A tryptophan on one of the target's helices stood out in this site, with aromatic and acidic binder side chains gathered around it. The target was DELTA-miturgitoxin-Cp1a, from the spider Cheiracanthium punctorium, and the starting design was a three-helix minibinder of 87 residues. All structures and binding effects here were inferred by computation, not observed.

Target sequence: GKTCIERNKECTNDRHGCCRGKIFKDKCTCVKNGKTEKCVCTQKKWAKIIESYIGDIPALPKPVDDKCVPKHADCSKRKDDCCKGGIFKYQCKCYDMYDDDGEKTDLCGCVSPVEHQAIEGALRIAKKLIGDRW

Starting design: NEVERKLEKLDKVVKAQFEFAREIVEKNGPETYDDVLYGTFLGLALVFDMMFSDVDLEKEDKAFKVFMKRFNENAEKFKEFVEKLKQ

Structure prediction before any mutation:
Amino acid sequence: GKTCIERNKECTNDRHGCCRGKIFKDKCTCVKNGKTEKCVCTQKKWAKIIESYIGDIPALPKPVDDKCVPKHADCSKRKDDCCKGGIFKYQCKCYDMYDDDGEKTDLCGCVSPVEHQAIEGALRIAKKLIGDRW
Amino acid sequence: NEVERKLEKLDKVVKAQFEFAREIVEKNGPETYDDVLYGTFLGLALVFDMMFSDVDLEKEDKAFKVFMKRFNENAEKFKEFVEKLKQ
């Protein structure tokens, strides 16, 4: 487990080491130039679309002293600060994500209890039906 | 061929997850539909991301379109189920 490779940086010798964007892992993408192959960490097209949609949650004008983290926003550094919602209090939930090398990273967001159940359900069902190696 | 095997496995996960989504809405009420659907999509997209991490980009993009088609088919049935709960 080391520092991941940033977007647009070379990953030729570490094909699975790309960082995660907002939610989804960047992919090490290779281009041949004659006899050489150079690979860089690249945001996937489908992930870009989804992350821009999710990342375009109607943002409050962000003052530094904003009192709470909005629903769906990254709460990794403010785990106790999720806003309260209508019928649910949002809580910061983190999900264990694994890459091809088995390296564990956390993905954390402010979610309602039922949204958390659905996310955790999908991850648990996948482990049960497909196993730990993907 | 490998992509097809992954998509077959993923289809089973999608179907099972939507059965679980129905249980969540039944227990918590139809007003939770948006949150449950959103969590279902995000969770399944995370599964897809991990499953196809070793597939080249072109094949992954094609596979994602198939995944979205399967997701939307199940989501339509889920919406119908939730509308019946409101009755």

The first variant combined E2→K, away from the interface, with S53→H, in a loop whose backbone hydrogen-bonded to target K27. The pair was predicted to be neutral and was dropped. H53 kept that bond and reached target K25 and D100, to no evident advantage.

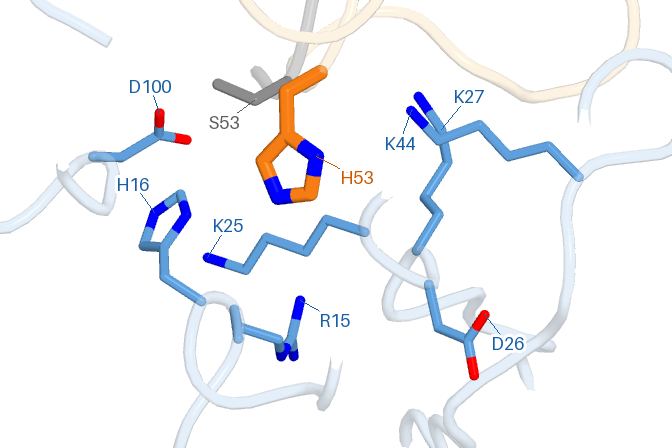
S53→H near target K25, K27 and D100, with the old side chain gray, the new one orange and target residues blue. In every panel, a dashed line is a polar contact in that particular model; the description keeps to bonds found in a majority of the models.

Next, S53→H was paired with F20→H, replacing a helix 1 ring that rested on target G121. This variant ranked slightly higher and became the current lead. H20 hydrogen-bonded to the backbone of target Q117 and touched I125, while H53 met target H16 and K25. The added bond may have helped, but neither mutation was tested alone.

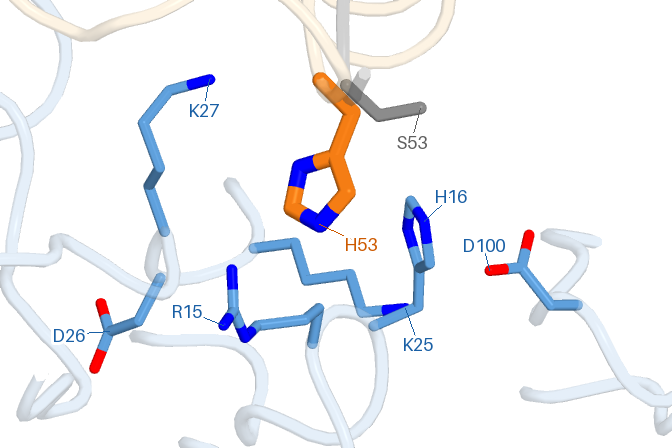
S53→H beside target H16, K25 and K27.

A45→M lengthened a small helix 2 side chain lying against target F24. It probably underperformed in silico, so alanine stayed. Methionine reached target W46 as well as F24, but may have been too bulky to fit comfortably beside those rings.

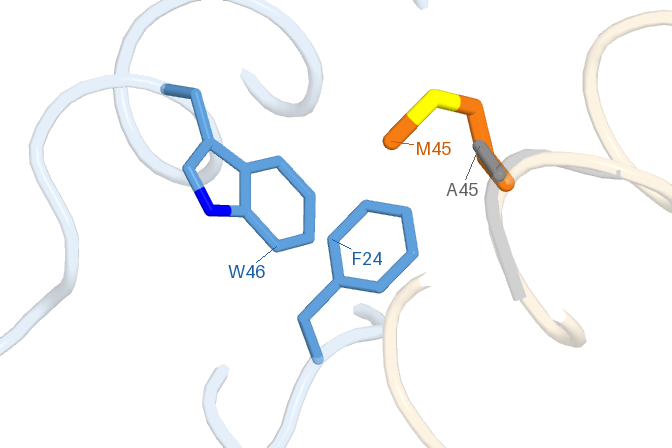
A45→M with target F24 and W46.

Q17→E, Y38→R, M50→E and V55→L came together. Q17 had hydrogen-bonded to the target backbone at A118 and A122, and the V55 backbone to target K27. Y38 had touched target I54, H72 and E115, and M50 target M97 and W134. The variant ranked level with the current lead and was set aside. E50 formed salt bridges with target R20 and K25, but R38 brought positive charge near target K71, which lost its bridge to binder D35. Gains and losses may have cancelled.

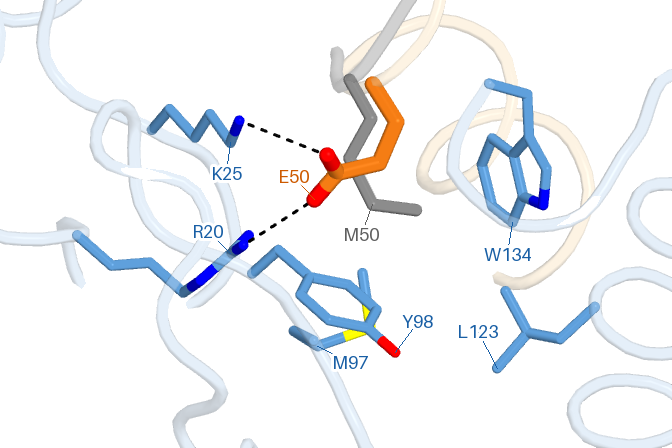
M50→E among target R20, K25, M97 and W134.

In helix 3, D61→E extended an acid that only grazed target K45 and W46. It came out ahead in the prediction and joined the current lead. E61 hydrogen-bonded to the backbone of both residues and lay against K45. The extra methylene probably gave the carboxylate the reach it needed, with no change in charge.

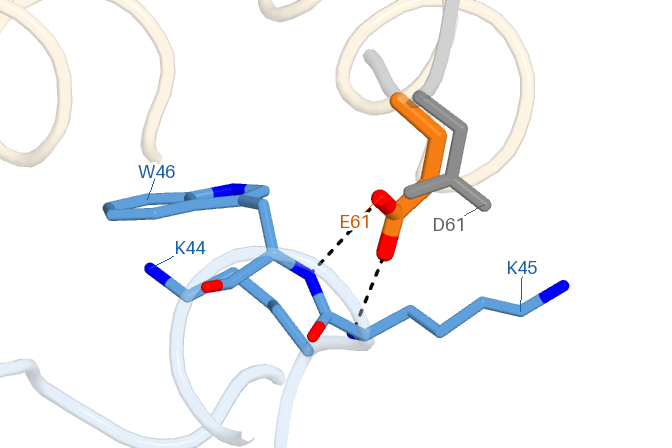
D61→E beside target K44, K45 and W46.

Another variant carried K12→F, T40→I, L42→V and G43→V. L42 had rested on target I23 and I119, whereas K12, T40 and G43 only skimmed the target, near L129, A118 and A122 respectively. The prediction was essentially unchanged, and none was kept. V43 settled against target I119, A122 and L123, but the shorter V42 largely lost its contacts, perhaps trading one hydrophobic patch for another.

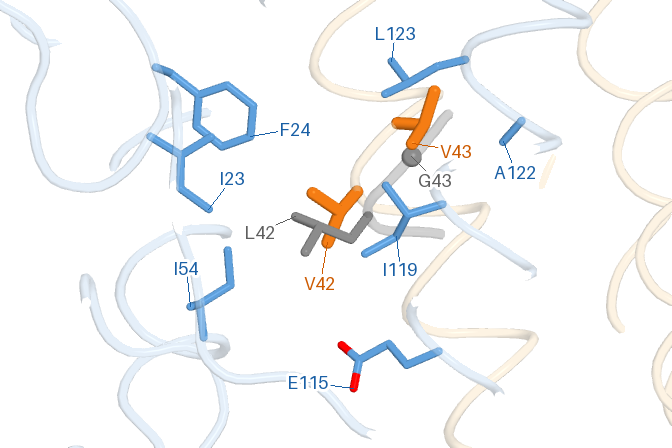
G43→V and L42→V near target I23, I119, A122 and L123.

N28→T, G43→Y, F48→V and H53→K followed. On the target, N28 had touched V114, F48 had covered W46, H53 had met K25 and K27, and G43 had made little contact. This set ranked far lower and was discarded. Y43 contacted target I119, A122 and L123, and K53 formed a salt bridge with target D101, but V48 scarcely reached W46. Lost aromatic packing or crowding by the tyrosine could have been responsible.

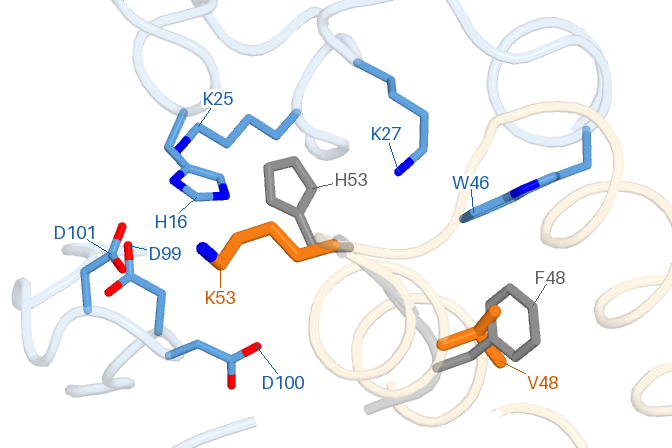
H53→K and F48→V with target H16, W46, D100 and D101.

D49→T and M51→I altered the end of helix 2. D49 had touched target F24 and W46, bonded to the K25 backbone and paired with K44, while M51 lay on target I130 and W134. Predicted to be neutral, the pair was not adopted. I51 preserved its packing, but T49 retained only W46. New helix 1 contacts with target R133 and W134 may have compensated.

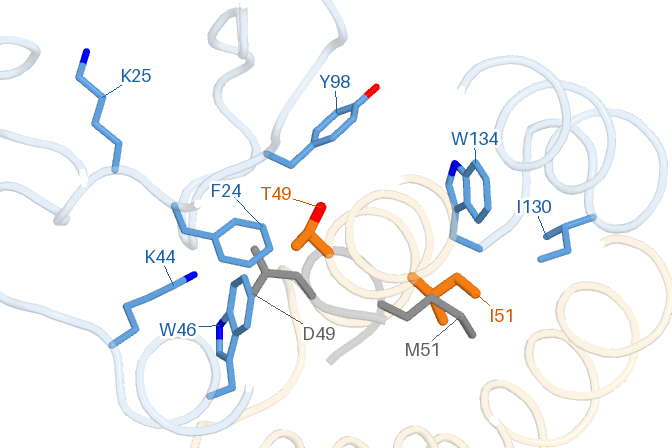
D49→T and M51→I near target K44, W46, I130 and W134.

E2→K was then tried alone, at a position with no lasting target contact. The ranking hardly moved, and the current lead stood. Lysine found no partner either, consistent with a site outside the interface.

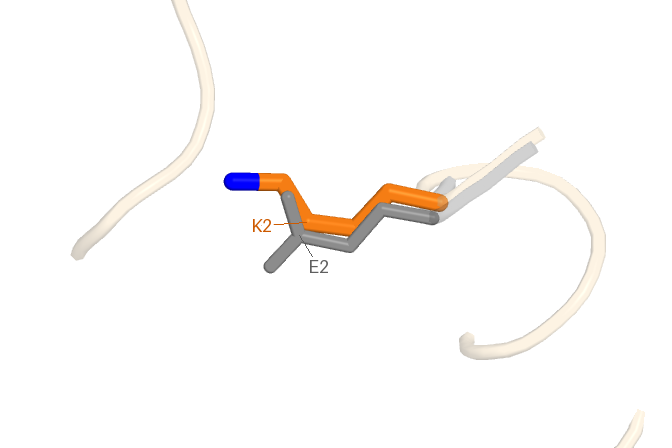
E2→K, with no target residue close enough to draw.

K12→I, I24→Q, G39→H and L46→I spanned helices 1 and 2. I24 had nestled against target V114, Q117 and A118, and L46 against target I23, F24 and L107. K12 had merely brushed target L129, and G39 the region around E115. The variant came out far behind in the prediction and was rejected. H39 hydrogen-bonded to target E115, but Q24 lost contact and I46 left target F24 and L107. Weakened hydrophobic packing was a plausible cause, as was bulk in place of glycine.

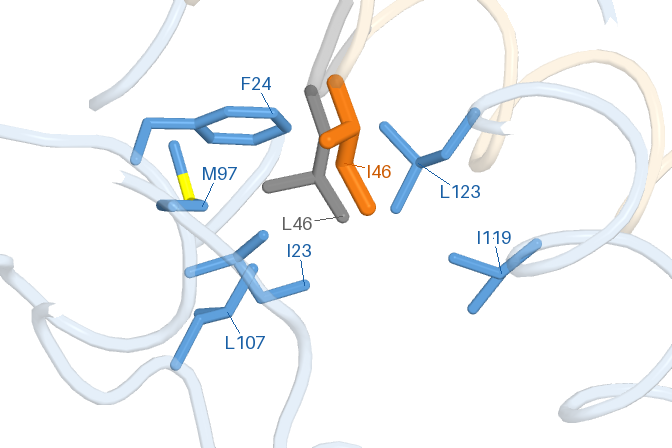
L46→I among target I23, F24, L107 and I119.

T40→N changed a helix 2 residue lying just within reach of target A118. It performed like the current lead in silico and was left out. Asparagine stayed equally peripheral, which probably explained the tolerance.

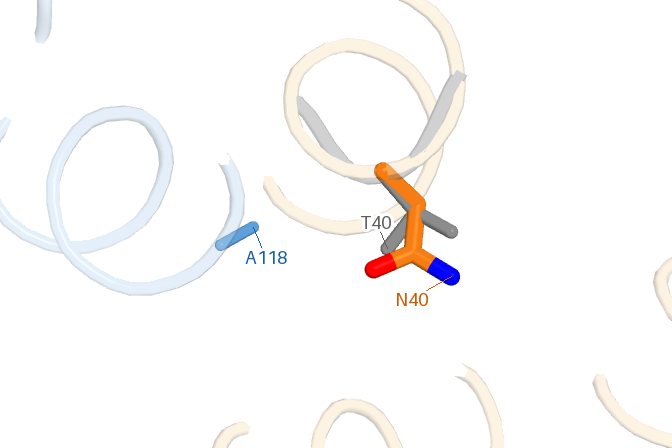
T40→N beside target A118.

T40→N was also combined with F41→M, whose original ring leaned on target I50. Together they ranked about even with the current lead, which was retained. M41 touched target I50 and I54, but the wider contact brought no clear predicted gain.

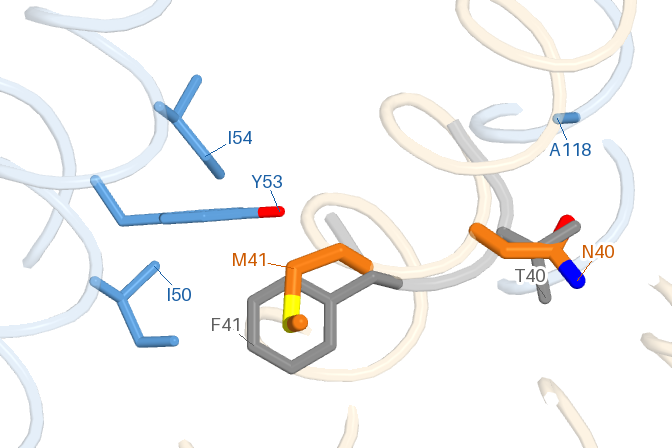
F41→M and T40→N with target I50, Y53, I54 and A118.

A related variant joined T40→N and F41→M, by target A118 and I50, to E2→K and E26→K, where neither glutamate had a steady target partner. It slightly outperformed the current lead in silico, and all four mutations were carried forward. M41 now lay against target I50 and Y53, while neither lysine engaged the target and binder H20 lost its contacts. Only E26→K was previously untried, but the contacts did not explain the gain.

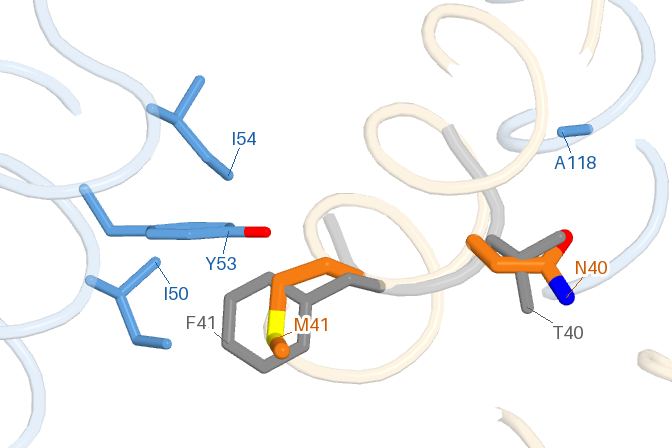
F41→M and T40→N near target I50, Y53, I54 and A118.

T32→V was tested with the reversions N40→T, M41→F and H53→S. On the target, T32 had touched F88 and V114, M41 had met I50 and Y53, H53 had reached D100, and N40 had grazed A118. The combination was predicted to be deleterious and was dropped. V32 kept the same partners, F41 lost target Y53, and S53 gave up target D100 while bonding through its backbone to K27. Those losses may have mattered, though no single cause was isolated.

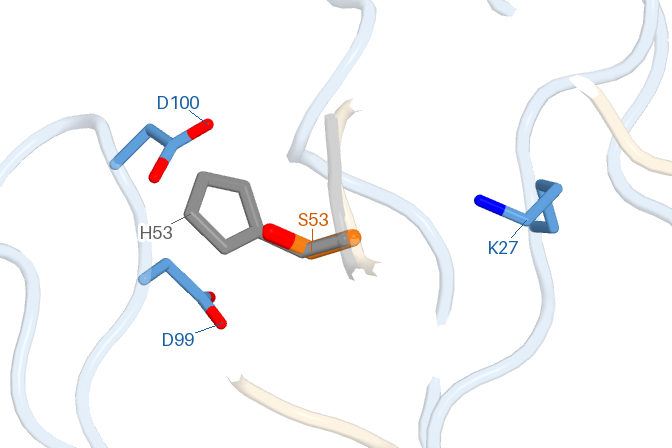
H53→S beside target K27, D99 and D100.

The best design therefore carried E2→K, F20→H, E26→K, T40→N, F41→M, S53→H and D61→E. It ranked far higher than the start, and its interface was modelled with confidence.

Final design: NKVERKLEKLDKVVKAQFEHAREIVKKNGPETYDDVLYGNMLGLALVFDMMFHDVDLEKEEKAFKVFMKRFNENAEKFKEFVEKLKQ

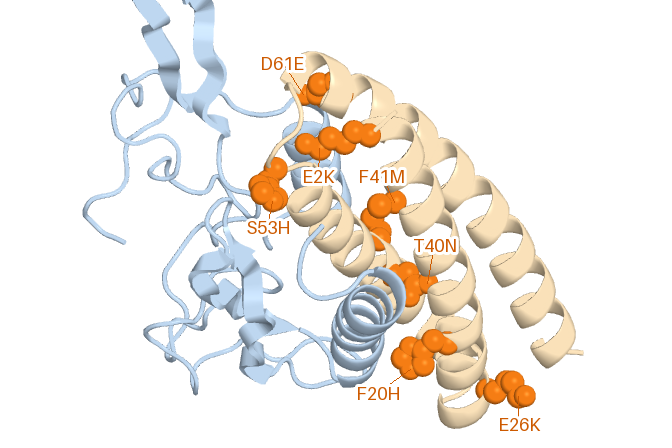
The final complex, with the target pale blue, the binder pale orange and side chains that differ from the start as orange spheres.

The predictions favored a broad hydrophobic face edged with polar groups. Binder V13, I24, V47 and M51 covered the target stretch from V114 to W134, where binder Q17 added backbone hydrogen bonds. Binder leucines 42 and 46, probably best accompanied by a small residue at 45, suited target I23 and F24. Around target W46, the favored arrangement was aromatic at binder 48 and 64 and acidic at 60 and 61, with the longer glutamate at 61 giving the clearest single predicted gain. Binder D35 and E60 paired with target lysines, while M41 and H53 were supported only in combinations.

The changes to avoid were less certain, because the largest predicted losses came from grouped mutations. On the binder, the suspects were chiefly a polar residue at 24, β-branched replacements at 46 and 48, and large rings in place of glycines 39 and 43. Overall, the predictions favored preserving the hydrophobic packing, since a new salt bridge or hydrogen bond did not reliably lift a design.